# Mutating a minibinder against a putative pterin-4-alpha-carbinolamine dehydratase

The target is a putative bacterial pterin-4-alpha-carbinolamine dehydratase, or possibly one domain of it. None of these binders has been made or assayed; all structures and outcomes are computed predictions.

Target sequence: MSPLSFQELESELKQLNGWTIENGKLHRAYQFPSFVEAFGFMSSLALVSEALGHHPEWFNVYNRVTIDLTTHDAGGITSKDIEWARKANQLEQFP

Starting design, a minibinder of 91 residues: GLKDIVELLKSVLEHLLRAILLFAEDADKEDGKKAVKKYFKAVEEIFDDDDEDEEEKIEKMFKILAGIPKLFKKIAKKYKAKKAKKKAKKQ

Predicted complex (target, then binder):
């Protein structure tokens, strides 16, 4: 699997609200009202990670969650990273 | 306190169920959707039950949590099978 070209990545980013490129990785930072909401959200993403067979680099302090996505075997961002980010955005949009 | 644990369990359970529902919808599996909705209702009923103390709520919520791995495994397997069929078709 090859990394996305710059043009492919740029096109995908237009459809991935809140995600940016940081240090060569697909990046997002979240802030929640409390640890409870932050940990609940991370719990849902644990299932996304297992269902897709693709796992993020992530960091949590209290109500803040930062996520970085890359495909190490490919040496860059691939469609696997994009699909994971898309699922995360879908889960973010619940009421 | 115990009240904080009840709130954390509720958040975890509802978020887990929402993720499972997303994959059940993608797999187009009505039985999976119905099962997830029953779990949502059960969590809400436990949380809102004014007759139970926090220890009773925690116990019931853990029983629901214990059922989550089996539900997820079933739905994720169907999702992965559907994804594999799409990959095979493109060849």

The binder lays helix 1 along a largely helical face of the target. At one end, binder Leu8, Ser11 and Val12 cover target Val36 and Phe39. In the middle, binder His15, Leu16, Ala19 and Ile20 meet the target stretch from Gly40 to Leu47, and binder Arg18 reaches target Phe94. Farther along, binder Leu22 and Phe23 lie against a patch including target Val48, Ala51 and Leu91, while binder Asp26 forms a salt bridge with target Lys87. From helix 3, binder Phe72, Tyr79, Lys80 and Lys83 contact target Leu47, Glu50, Ala51, Leu52 and Glu83.

All mutations are in the binder. Each mutant is made from, and compared with, the working design, meaning the highest-ranked sequence up to that point.

## Mutant 1

Leu16→Met/Leu22→Met/Lys80→Arg ranks higher than the starting design and becomes the working design. On helix 1, Met16 keeps leucine's contacts with target Ser43 and Leu47, while Met22 adds target Lys87 to Gln90 and Leu91. On helix 3, Arg80 only grazes target Glu50 and Ala51, where lysine rested on Ala51. Binder His15 also loses touch with target Phe94. Methionine's flexible reach may suit position 22, but no mutation can be credited alone.

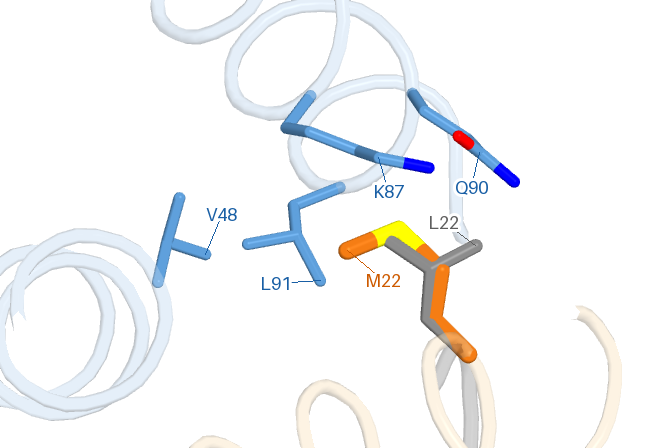
Leu22→Met beside target Val48, Lys87, Gln90 and Leu91, with the old side chain in gray, the new one in orange and target residues in blue. Here and below, any dashes link polar atoms that lie close in one sampled model; the text counts only contacts that most of the models share.

## Mutant 2

Phe72→Ile/Tyr79→Phe ranks lower, and its placement on the target is uncertain. In the working design, binder Phe72 spans target Leu47, Glu50 and Ala51, while binder Tyr79 touches target Leu52 and hydrogen-bonds to Glu83. Isoleucine offers less surface than a ring, and phenylalanine lacks the hydroxyl for that bond. Either loss could weaken the predicted hold of helix 3.

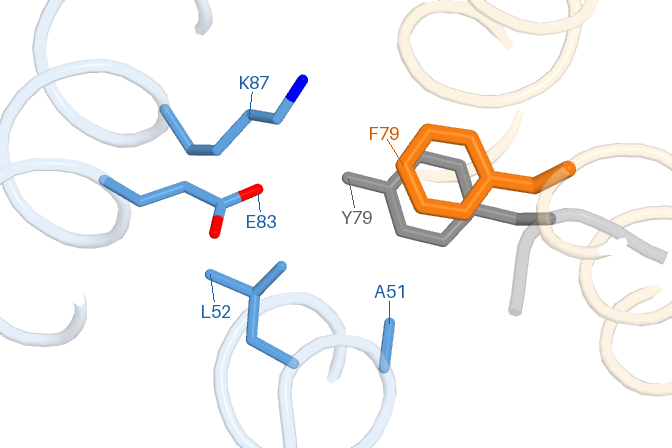
Tyr79→Phe with target Ala51, Leu52, Glu83 and Lys87.

## Mutant 3

With Ser11→Leu/His15→Leu/Lys83→Asn, the design ranks far lower, and no reliable complex emerges. Binder Ser11 normally hydrogen-bonds to the backbone of target Val36, binder His15 lies over target Gly40 and Phe41, and binder Lys83 pairs with target Glu83. The leucines remove polar groups from helix 1 and may fit poorly so near the target backbone, while asparagine cannot keep the salt bridge.

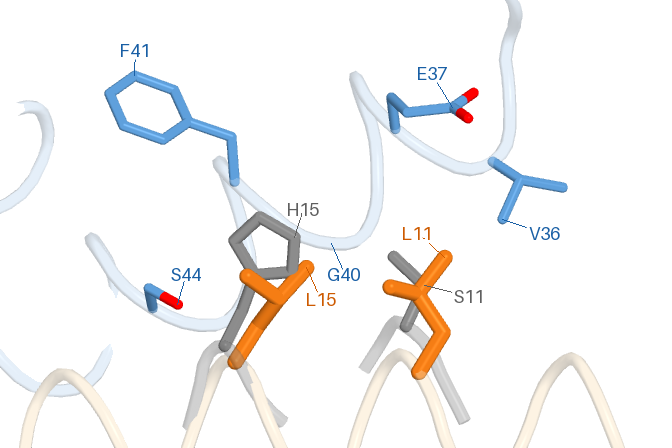
His15→Leu and Ser11→Leu near target Val36, Glu37, Gly40, Phe41 and Ser44.

## Mutant 4

Tyr79→Phe/Arg80→Met/Lys83→Ser, all on helix 3, ranks lower. Phe79 gives up target Leu52 and the hydrogen bond to Glu83, settling on Ala51 instead. Ser83 loses the salt bridge and makes no lasting contact, and Met80 skims target Glu50 and Ala51 as arginine did. Binder Leu21 and Glu25 now reach target Phe94, but this apparently does not make up for the changes along helix 3.

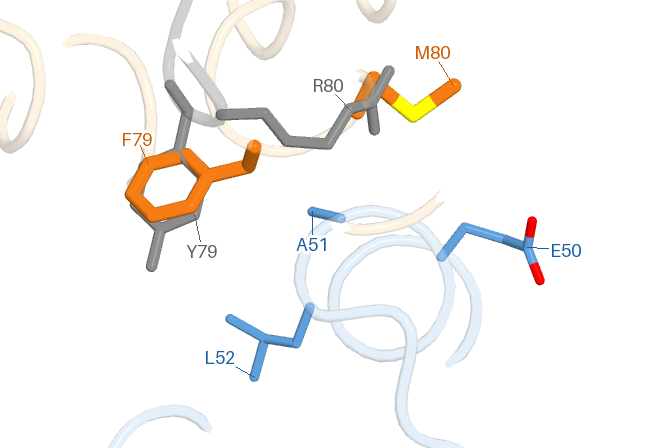
Tyr79→Phe and Arg80→Met near target Glu50, Ala51 and Leu52, with the old binder laid onto the new pose.

## Mutant 5

The pair Met22→Phe/Phe72→Leu ranks far lower, leaving the binding mode unresolved. A rigid ring may not fit where binder Met22 lies along target Lys87, Gln90 and Leu91. Leu72, like isoleucine earlier, may cover target Leu47, Glu50 and Ala51 less fully than phenylalanine. Both swaps are hydrophobic, which points to shape as the difficulty.

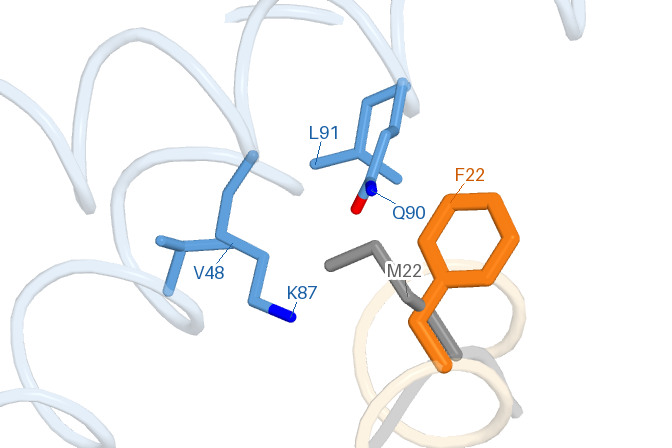
Met22→Phe among target Val48, Lys87, Gln90 and Leu91.

## Mutant 6

His15→Phe/Ile20→Val ranks far below the working design and cannot be placed with confidence. Phenylalanine keeps a ring over target Gly40 and Phe41, but a larger one without histidine's polar nitrogens. Valine shortens the side chain that reaches target Leu47. Crowding at one site or a gap at the other could be responsible.

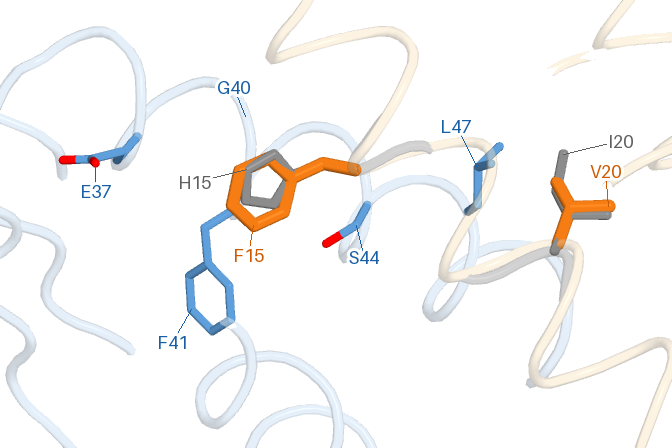
His15→Phe and Ile20→Val with target Glu37, Gly40, Phe41, Ser44 and Leu47.

## Mutant 7

For Val12→Leu/Tyr79→Asn/Lys83→Asn, the ranking is far lower and the pose is in doubt. Binder Val12 sits against target Phe39, where the extra length of leucine might push helix 1 away. The asparagines are probably too short to replace the links from helix 3 to target Leu52 and Glu83.

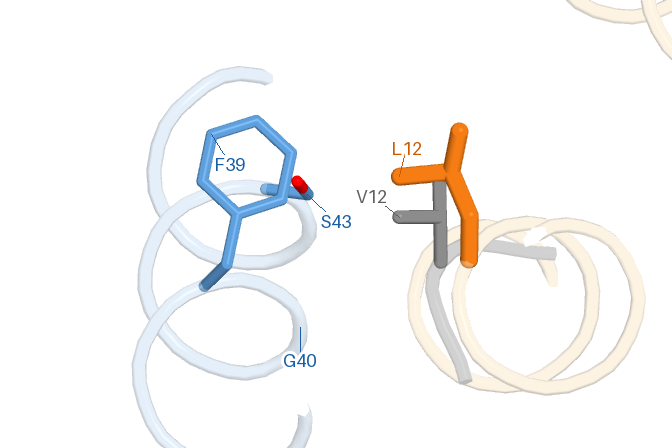
Val12→Leu next to target Phe39, Gly40 and Ser43.

## Mutant 8

Glu14→Met/Lys29→Asp/Glu54→Asp ranks higher, and all three mutations are carried forward. The positions lie in helix 1, a loop and helix 3, respectively, and none is in regular contact with the target before or after. The contacts do not explain the gain; an effect on the binder's own fold or charge distribution is possible.

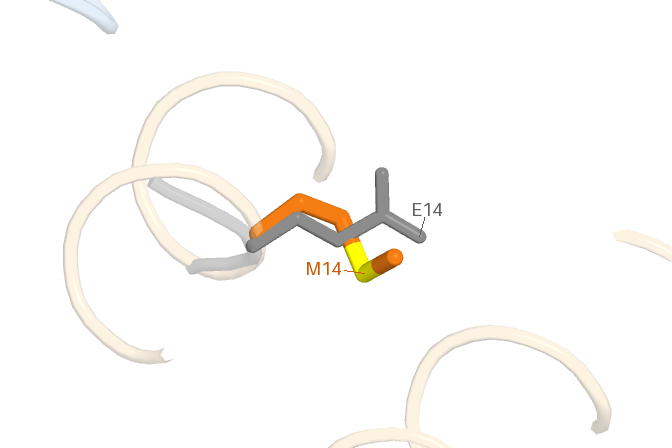
Glu14→Met, with no target residue close enough to be drawn.

## Mutant 9

Arg18→His/Pro69→Leu ranks far higher and takes over as the working design. Going in, binder Arg18 hydrogen-bonds to the backbone of target Leu91 and Phe94 and leans on Phe94 and Pro95. His18 keeps only the Phe94 contact. Leu69 brushes target Leu47, where proline had no consistent partner.

The shorter contact list does not account for so large a gain. Proline lacks a backbone NH and tends to bend helices, so its replacement may steady helix 3, and a compact ring may also suit target Phe94. The two effects cannot be separated here.

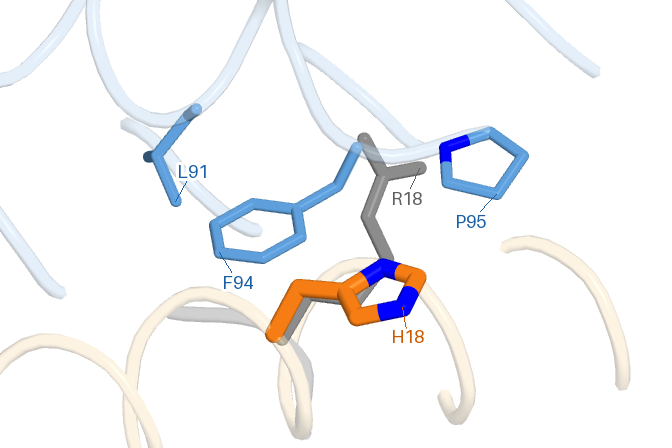
Arg18→His beside target Leu91, Phe94 and Pro95.

## Mutant 10

Met16→Asn/Ala19→Val/Asp26→Gln ranks far lower, with no dependable pose. Asparagine brings a polar amide to the spot where binder Met16 meets target Ser43 and Leu47. Valine adds branched bulk where binder Ala19 fits against target Ser44 and Leu91. Glutamine removes the charge that pairs with target Lys87. Any of these could unseat helix 1.

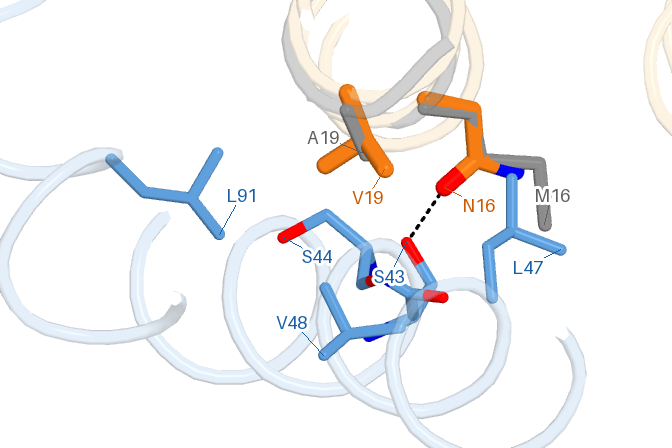
Ala19→Val and Met16→Asn with target Ser43, Ser44, Leu47, Val48 and Leu91.

## Mutant 11

Leu8→Val/Phe72→Arg also ranks far lower. Val8 loses target Phe39 and keeps only a glancing contact with Val36. Arg72 retains target Leu47 but loses Glu50 and Ala51, forming no salt bridge despite the nearby acid. Binder Met16 also slips off target Ser43. Thinner nonpolar coverage from both helices is the likely cost.

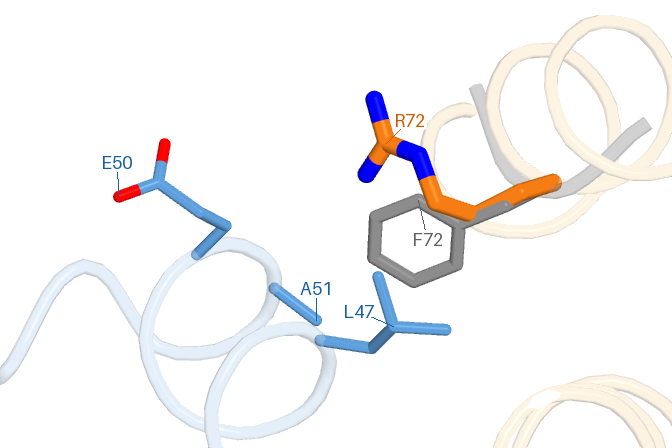
Phe72→Arg against target Leu47, Glu50 and Ala51.

## Mutant 12

His15→Asp/His18→Gln/Phe23→Tyr falls far lower in the ranking, and its position on the target is unclear. In the working design, binder His15 now hydrogen-bonds to target Glu37, an acid that aspartate would be expected to repel. Gln18 removes the ring beside target Phe94. Tyr23 adds a hydroxyl that may find no partner near nonpolar target Val48 and Ala51.

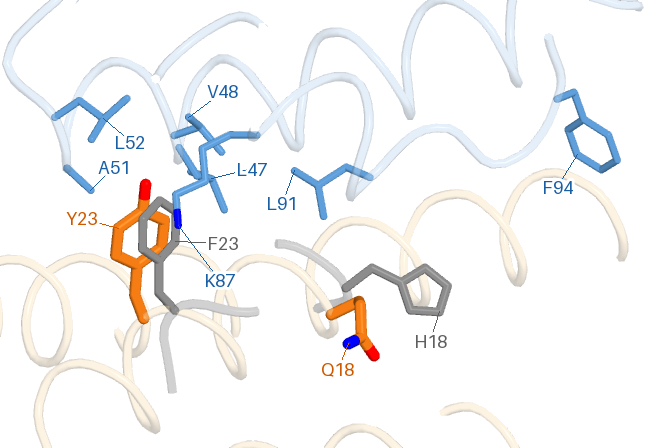
Phe23→Tyr and His18→Gln near target Leu47, Val48, Ala51, Leu52, Leu91 and Phe94.

## Mutant 13

Val12→Lys/His18→Val/Met22→Asp ranks far lower and yields no trustworthy complex. Lys12 puts a charge at the contact with target Phe39, and Asp22 puts another where methionine covers target Lys87, Gln90 and Leu91. Burying charges is costly, and a possible pairing with target Lys87 does not rescue the mutant. Val18 may also fall short of target Phe94.

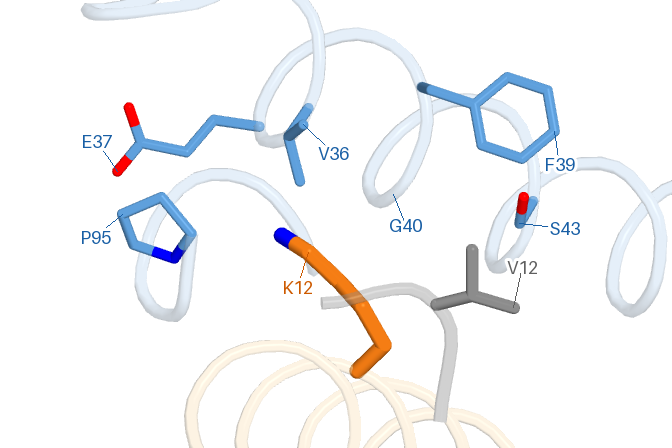
Val12→Lys with target Val36, Glu37, Phe39, Gly40, Ser43 and Pro95.

## Mutant 14

Ala35→Glu/Tyr79→Phe/Lys83→Glu ranks about level with the working design and is not adopted. Position 35, on helix 2, stays clear of the target, and Phe79 keeps the contact with target Leu52. Binder Glu83 brings a like charge close to target Glu83, with little apparent cost. By this stage, binder Tyr79 has already lost its hydrogen bond and Lys83 only grazes the target, which may explain why these positions seem more forgiving than before.

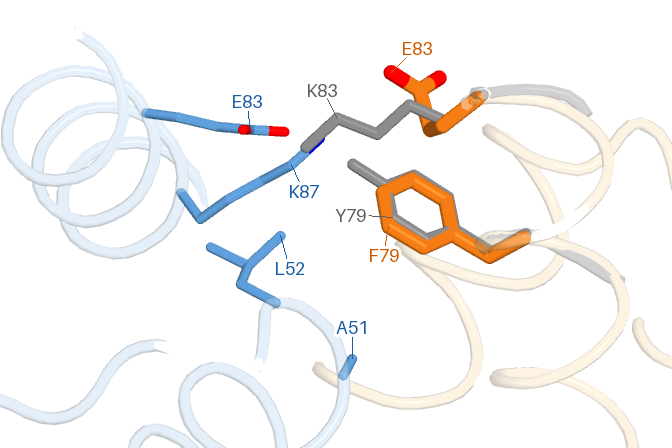
Tyr79→Phe and Lys83→Glu near target Ala51, Leu52, Glu83 and Lys87.

## Mutant 15

Ser11→His/Met22→Leu ranks far lower. His11 touches target Val36 and Glu37 but loses serine's backbone hydrogen bond. Leu22 keeps the same partners as methionine. Elsewhere, binder Phe23 gains target Lys87, while binder Leu8 loses target Phe39. This suggests that the bulky histidine shifts the beginning of helix 1, though the leucine may contribute too.

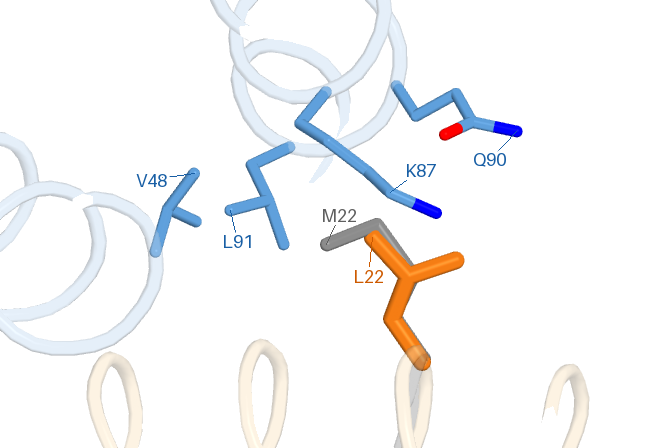
Met22→Leu among target Val48, Lys87, Gln90 and Leu91.

## Mutant 16

Leu8→Phe/Ser11→Val/Met16→Leu leaves the ranking essentially unchanged, so the working design stays. Phe8 still covers target Val36 and Phe39, Leu16 still meets target Ser43 and Leu47, and binder Ala19 picks up target Leu47. Val11 touches target Val36 and Glu37 without the hydrogen bond. That bond thus seems dispensable in this combination, and small size may matter more at position 11.

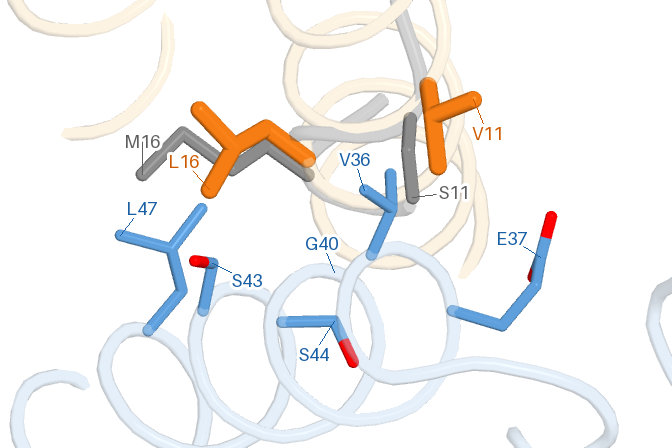
Met16→Leu and Ser11→Val with target Val36, Glu37, Gly40, Ser43, Ser44 and Leu47.

## Mutant 17

Ser11→Glu/Met16→Leu/Asp26→Trp ranks far lower, without a convincing pose. Leu16 is tolerated in the previous mutant, so suspicion falls on the other mutations. Glu11 places a longer, acidic side chain by target Val36 and near Glu37. Trp26 replaces the salt bridge to target Lys87 with a large neutral ring.

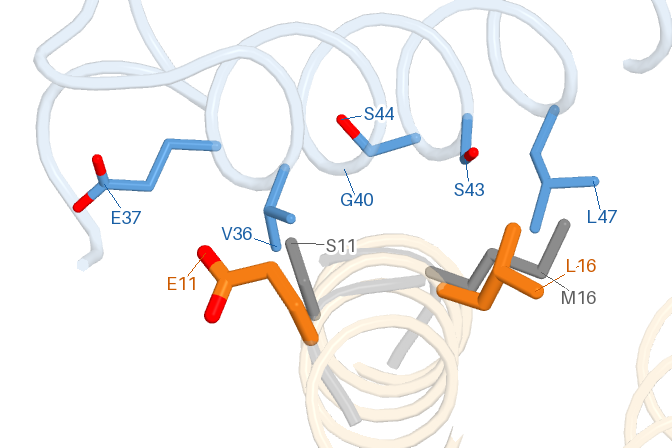
Met16→Leu and Ser11→Glu near target Val36, Glu37, Gly40, Ser43, Ser44 and Leu47.

## The final design

The best design overall is mutant 9, which ranks far higher than the start and has a confidently predicted interface. It carries Glu14→Met/Leu16→Met/Arg18→His/Leu22→Met/Lys29→Asp/Glu54→Asp/Pro69→Leu/Lys80→Arg.

Final sequence: GLKDIVELLKSVLMHMLHAILMFAEDADDEDGKKAVKKYFKAVEEIFDDDDEDDEEKIEKMFKILAGILKLFKKIAKKYRAKKAKKKAKKQ

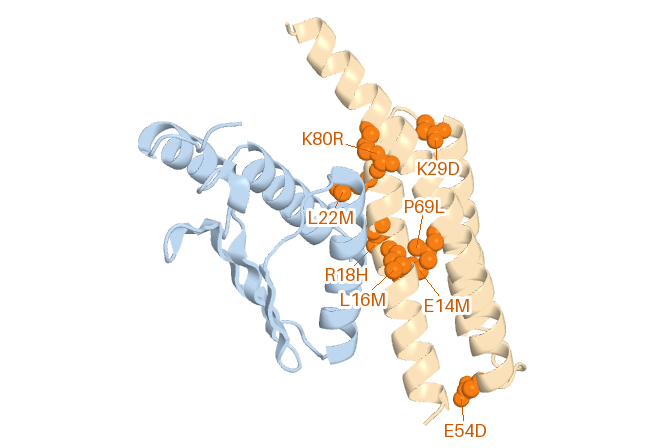
The whole final complex, with the target in pale blue, the binder in pale orange and side chains that differ from the start as orange spheres.

## What this target wants from a binder

Every mutant combines changes, so these preferences are inferences. The predictions favor a closely fitted, mostly nonpolar face on binder helix 1. Leucine or phenylalanine at position 8 and valine at 12 cover target Val36 and Phe39. Methionine or leucine at 16 and isoleucine at 20 meet target Leu47. Met22 lies against target Leu91, and Phe23 against Val48 and Ala51. Small residues are favored at binder positions 11 (serine or valine) and 19 (alanine).

The favored polar residues are binder His15, over target Gly40 and Phe41 and bonded to Glu37; binder His18, beside target Phe94; and binder Asp26, opposite target Lys87. On helix 3, the predictions favor Phe72 across target Leu47, Glu50 and Ala51, an aromatic ring at 79 against target Leu52, and possibly leucine over proline at 69. The link to target Glu83 appears optional in the final design.

The predictions argue against bulk at binder positions 11 and 19, shortening Leu8, charges at 12, 22 or 72, and acids near target Glu37. Every mutant that replaces binder His15, Asp26 or Phe72 ranks lower, so these are best kept.